Side-chain replacements in a minibinder against the unc-5 ZU5 domain

The binding site on the ZU5 domain of the Drosophila melanogaster netrin receptor unc-5 poses a problem of mixed chemistry. Its strands expose aromatic and aliphatic side chains with acidic and basic groups close by, so a binder must cover the nonpolar surface without burying unpaired charges.

Target sequence: SSTYEMLGSAGGQLRLYGGELLLFVPEHAIGKHVKKHVSLLLLSDECSRVSCATESSILCSSVVHSAPRNYSFVKPVILKIPHCLVAPEQWHVHIYHADSEHDELSVNWRRAVSVGEETINTPMFVQLEATHVFIMTEQLGHFTVVAEP

The starting design is an 81-residue minibinder that faces the site with helices 2 and 3.

Starting sequence: FAELERLIRSAETAEEIARANAEFRRSFRDSLNLLDFDVDNLGAPGSEEVRAEEDRNFDIMVRLLRLFLRQLREYLERAAQ

Predicted starting complex, target first:
Amino acid sequence: SSTYEMLGSAGGQLRLYGGELLLFVPEHAIGKHVKKHVSLLLLSDECSRVSCATESSILCSSVVHSAPRNYSFVKPVILKIPHCLVAPEQWHVHIYHADSEHDELSVNWRRAVSVGEETINTPMFVQLEATHVFIMTEQLGHFTVVAEP
Amino acid sequence: FAELERLIRSAETAEEIARANAEFRRSFRDSLNLLDFDVDNLGAPGSEEVRAEEDRNFDIMVRLLRLFLRQLREYLERAAQ
């Protein structure tokens, strides 16, 4: 499932599944006099390709792709992704990210940020809620959510 | 927001940094709840005023996030000396 929109400096939102999967682009996140094709895509089969580092890790969300890749927004955008964790505060939750095209055969996942462990140079901030995770980021691409006990 | 900014700017000890982090995360959650409200009301007349206020609040939260991360960096640099 996918959605696209041409967005400019006024920003906008892209939604799937009644807003369960959402990209919020605030005003001025895209520079003045710039228009970008922004997309939001749910990838059902990519979950099996995530190479988690430990046997105790589980995928707790679908793989999401959002374009444009290789573009740094002037202000962070917010990506809302549903997760399937019960009592999510009891898990160590991580965001995996790859700066790749939605149709690439090999996705080079890296752990971009862990909930509560954001550092000075972390490009992303993550807020974990009861049924969704919210990712504040200046770069898009592939995202998924991984949990460890 | 003005009280959160003062807390962040004045935080010097590990305990004060932890408190600033907790207060920031609470404020950020409140801002996200406003976004959830907008999803339910998409396309309604008058929604532009709500979105404009949300954009202003979002800008403040981004500024406070960057301030908090700067204060954390300065704390870690002091601790490393």

All structures and binding effects are computed rather than measured. Each variant is built on and compared with the reference, the best design so far. Replacements always refer to binder residues.

(1) The first variant is F28->M + L32->V + R51->E. Binder F28 lies against target F125, Q127 and M136, binder L32 against target I78, Q127 and F134, and binder R51 near the like charge of target R15. Placed in the reference, the set shifts predicted binding unfavorably and is dropped. No reliable pose emerges, but smaller side chains at 28 and 32 may cover the strands less fully.

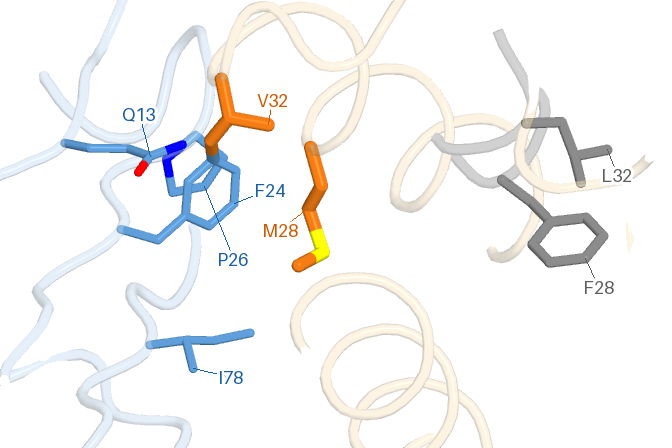
F28->M + L32->V with target Q13, F24, P26 and I78, the old binder overlaid on the new pose, showing old side chains in gray, new ones in orange and target residues in blue. Here and below, any dashes link polar atoms that lie close in one sampled model; only those that persist from model to model count as bonds in the text.

(2) F24->L replaces a helix 2 ring that rests on target F125. With leucine present, the binder's hold is predicted to stay about the same, and the reference stands. The pose is uncertain, though the result suggests that this ring is dispensable.

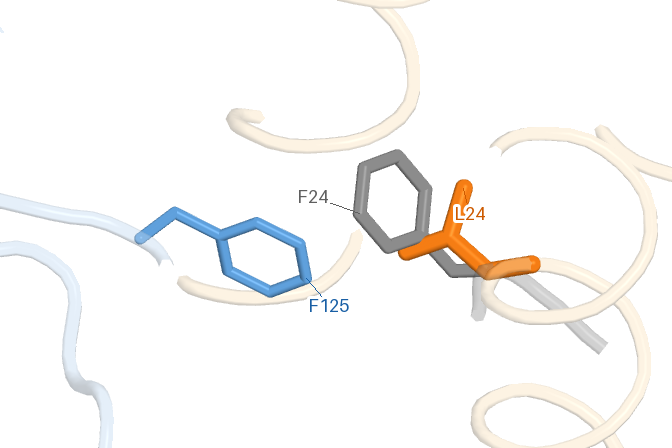
Binder F24->L with target F125.

(3) R51->N + L69->M alters helix 3, removing the positive charge near target R15 and a leucine that grazes target T119 and I120. The pair is predicted to weaken binding and is not kept. Without a dependable pose, the loss remains unexplained.

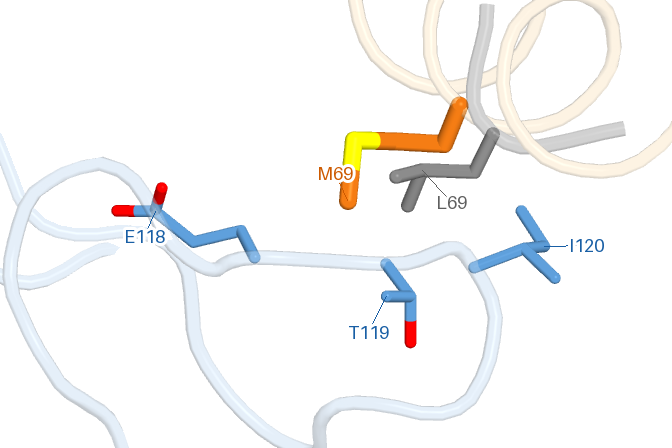
L69->M with target E118, T119 and I120.

(4) Next is R25->Q + V39->W + D59->Q. Binder R25 forms a salt bridge with target E118, lies on target F125 and hydrogen-bonds to the target V126 backbone. Binder V39 touches target R15, and binder D59 pairs with target K75. If these replacements go ahead, the reference is expected to remain the better binder, so it stays. The new contacts are uncertain, but giving up both salt bridges is a plausible cost.

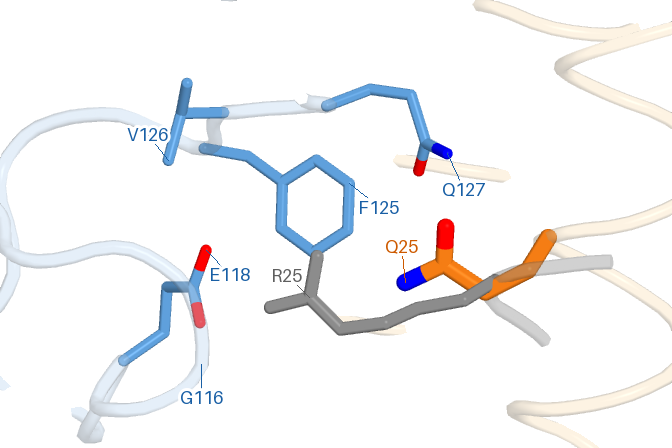
R25->Q with target G116, E118, F125, V126 and Q127.

(5) F24->L + D38->W + F58->S spans both helices. Binder F24 touches target F125, binder D38 skims target Q13 and R15, and binder F58 sits among target F24, P26, P76, I78 and M136. One would expect this variant to bind more weakly than the reference, and it is set aside. Its placement is unreliable, but serine is probably too small for the nonpolar patch beneath position 58.

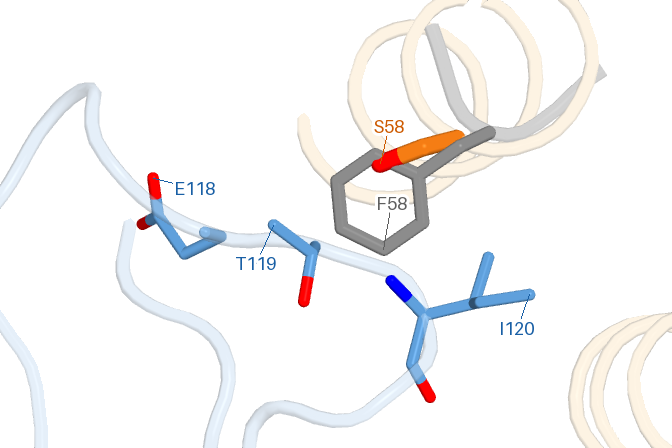
F58->S with target E118, T119 and I120, the old binder overlaid on the new pose.

(6) L65->I changes a helix 3 residue that contacts target F125. Introduced into the reference, it moves computed binding in the unfavorable direction, so leucine stays. No trustworthy pose is available. Because the two residues are isomers, the cause may be shape: isoleucine branches nearer the backbone and suits a helix less well.

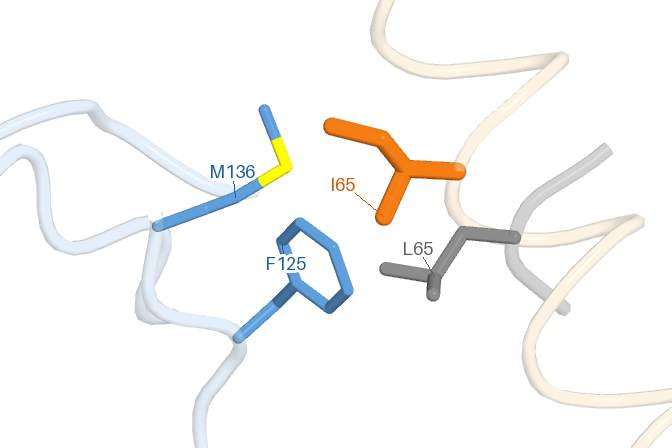
L65->I with target F125 and M136.

(7) L35->Y + V39->E replaces helix 2 residues that touch target F24 and R15, respectively. With both present, the modelled grip is roughly unchanged, and neither is carried forward. Glutamate could in principle pair with target R15, but the pose is too uncertain to show this.

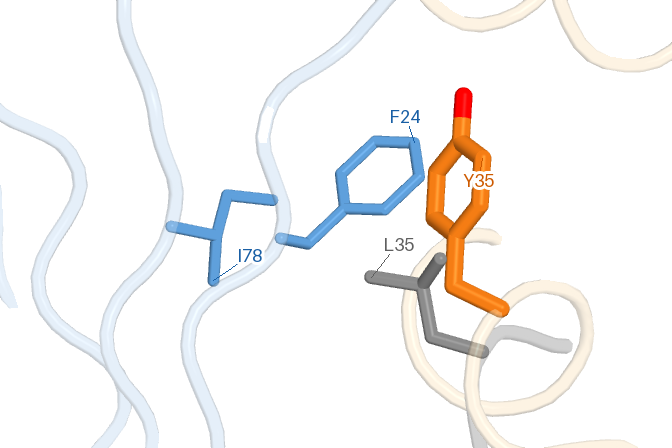
L35->Y with target F24 and I78.

(8) In V39->W + V62->Y + R73->Y, the outgoing binder V39 contacts target R15, binder V62 contacts target P76 and M136, and binder R73 contacts target I120. The combination is predicted to strengthen binding greatly and becomes the reference. Binder W39 lies across target G12, Q13 and F24, binder Y62 keeps the valine's partners, and binder Y73 has no persistent contact. Binder L35 gains contact with target I78 and backbone hydrogen bonds to target Q13 and R15, while binder R66 loses its salt bridge to target E138. Better seating of helix 2 may explain the gain, but no single replacement can be credited, and W39 also appears in the weaker variant 4.

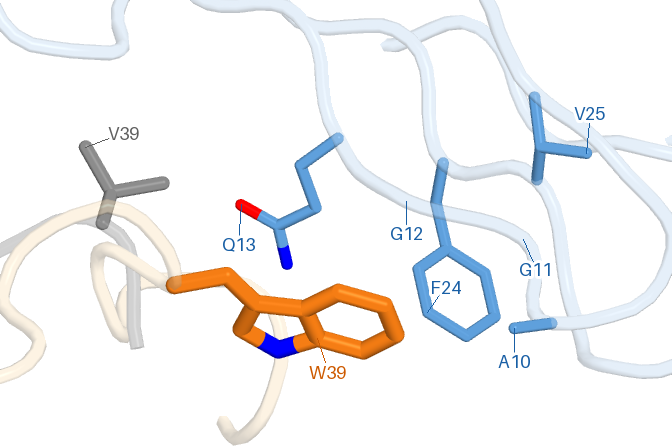
V39->W with target G12, Q13 and F24 and their neighbors, the old binder overlaid on the new pose.

(9) F58->H exchanges the helix 3 ring surrounded by target F24, P26, K75, P76, I78 and M136. If it goes ahead, the reference is predicted to be outperformed, so H58 is adopted. Histidine still contacts target F24, P26, P76 and I78 and adds a hydrogen bond to the P76 backbone, while binder Y62 gains one to target E138. The likely advantage is a ring that covers the patch while also satisfying a polar backbone group.

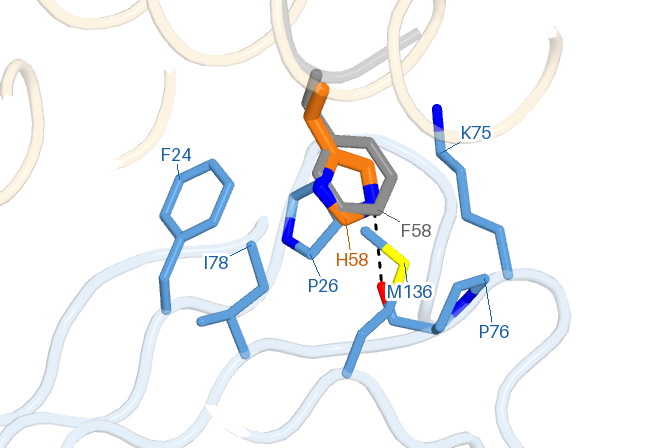
F58->H with target F24, P26, K75, P76, I78 and M136.

(10) F28->Q + D40->H + D55->N follows. Binder F28 rests on target Q127 and M136, and binder D40 brushes target Q13. Binder D55 lies against the similarly charged target E27 and hydrogen-bonds to its backbone. One would expect weaker binding than with the reference, which is retained. In a shifted pose, binder Q28 touches target F125 and hydrogen-bonds to target E118 and the V126 backbone. Binder H40 meets target E129 and F134, and binder N55 keeps the aspartate's contacts. Binder R25 trades its hydrogen bonds with target V126 and Q127 for the backbones of target G116 and E118. Glutamine may be displacing this arginine, although its effect is not isolated.

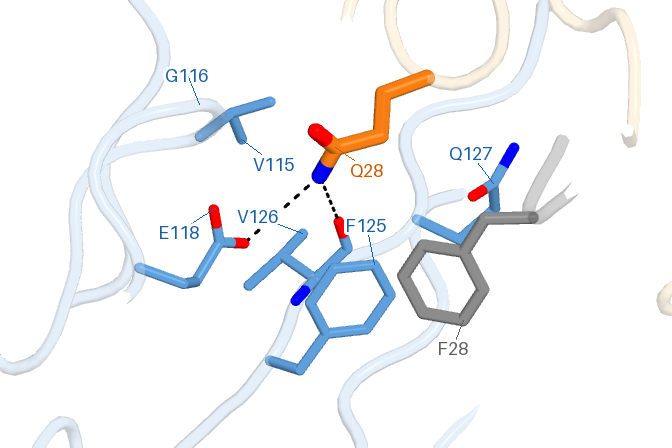
F28->Q with target G116, E118, F125, V126 and Q127, the old binder overlaid on the new pose.

(11) In L35->K + E54->L + L69->Q, the original binder L35 covers target F24 and I78, and its backbone hydrogen-bonds to target R15. Binder E54 just reaches target F24, and binder L69 lies along target E118, T119 and I120. Placed in the reference, the set makes predicted binding far worse and is discarded. The pose moves: binder K35 lands on target E129, binder L54 meets target F24, and binder Q69 retains only target I120. Binder R25 rearranges as in variant 10. A charge at 35 probably suits the nonpolar strand surface poorly, though the other replacements may contribute.

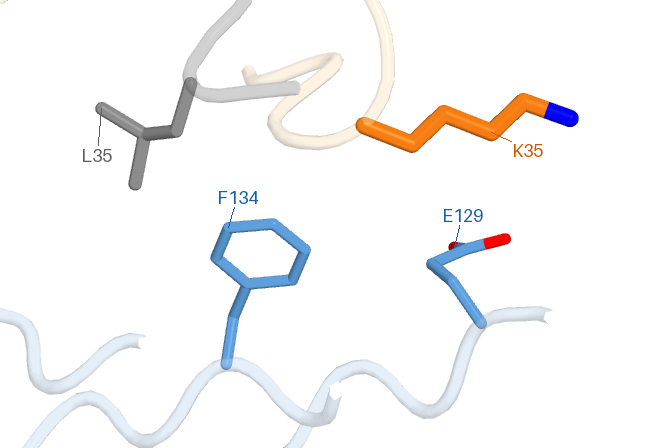
L35->K with target E129 and F134, the old binder overlaid on the new pose.

(12) E54->V + D55->N + Y62->V lies entirely in helix 3. Binder E54 grazes target F24, binder D55 adjoins target E27, and binder Y62 touches target P76 and hydrogen-bonds to target E138. With all three replacements present, the hold is predicted to tighten, and the variant becomes the reference. Binder V54 rests on target F24, binder N55 keeps the bond to the target E27 backbone, and binder V62 covers target P76 and M136. Binder R66 regains its salt bridge with target E138, and the binder D36 backbone bonds to target R15. Less charge repulsion and added nonpolar contact plausibly share the credit, although N55 does not rescue variant 10.

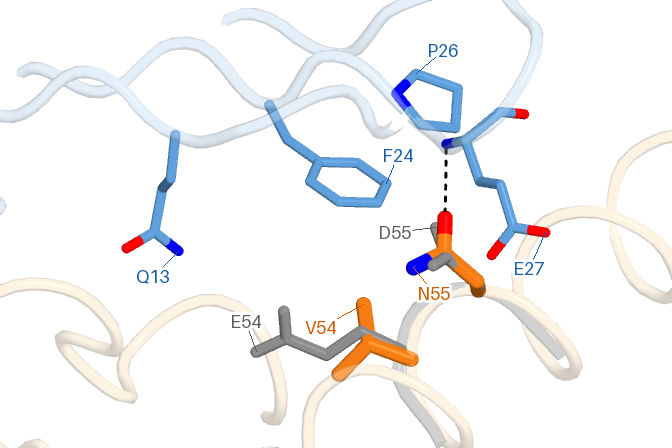
E54->V + D55->N with target Q13, F24, P26 and E27.

(13) In F24->L + W39->V + L76->R, binder F24 starts on target F125 and binder W39 on target Q13 and F24, while binder L76 has no stable partner. The set is predicted to leave binding essentially unchanged and is not adopted. Binder L24 makes no lasting contact, binder R76 skims target E118 and T119, and binder L65 gains target M136. Binder V39 touches target R15 and L22 and bonds to R15 through its backbone, while binder D36 and D38 lose their links to that arginine. These gains and losses may cancel.

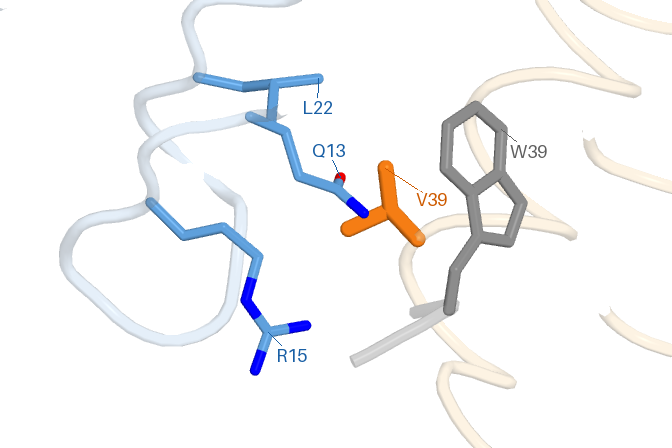
W39->V with target Q13, R15 and L22, the old binder overlaid on the new pose.

(14) D38->W + W39->V replaces an aspartate salt-bridged to target R15 and a tryptophan lying on target Q13 and F24. If both go ahead, the variant is predicted to outperform the reference, and it is kept. Binder W38 takes over target Q13 and F24. Binder V39 contacts target R15 and L22, and its backbone bonds to R15 as that of binder D36 lets go. Since V39 makes the same contacts in variant 13 without a net gain, the benefit probably comes from combining them with tryptophan coverage.

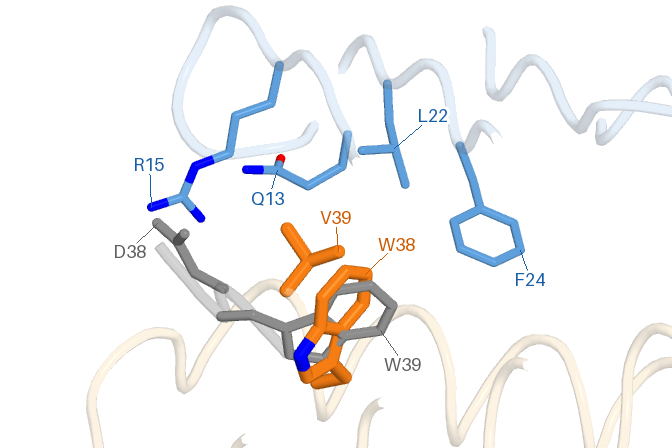
D38->W + W39->V with target Q13, R15, L22 and F24, the old binder overlaid on the new pose.

Variant 14 is the best design overall, with a confidently modelled interface and far better predicted binding than the start. It differs from the start by D38->W + E54->V + D55->N + F58->H + R73->Y.

Final sequence: FAELERLIRSAETAEEIARANAEFRRSFRDSLNLLDFWVDNLGAPGSEEVRAEVNRNHDIMVRLLRLFLRQLYEYLERAAQ

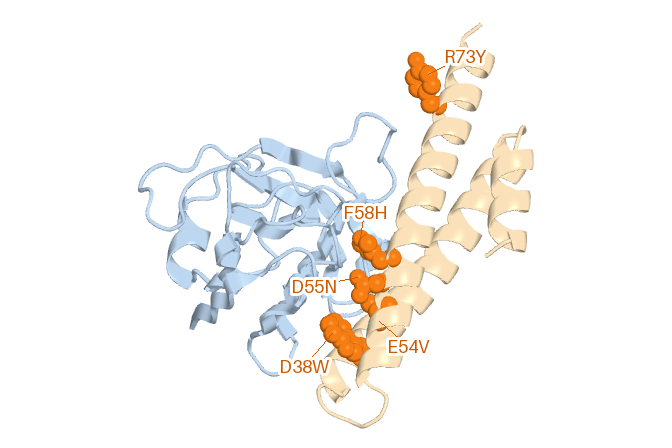
The final complex, with the target in pale blue, the binder in pale orange and side chains that differ from the start as orange spheres.

The predictions favor a binder with a nonpolar center. Binder F28, L32 and L65 together cover target I78, F125, F134 and M136, binder L35 and V54 meet target F24, and binder V62 rests on target P76 and M136. They also favor a large aromatic over target Q13 and F24, best placed at 38 beside valine at 39, and a hydrogen-bonding ring at 58 facing the target P76 backbone.

Around this center, the preferred design pairs binder R25, R29, D36, D59 and R66 with target E118, E129, K80, K75 and E138, respectively. It sets neutral binder N55 beside target E27, and binder L69 and Y73 against target I120. The predictions disfavor isoleucine at 65. Less certainly, because these replacements occur only in combinations, they also disfavor a charge at 35, a small polar residue at 58, loss of the ring at 28 and removal of the salt bridges at 25 and 59.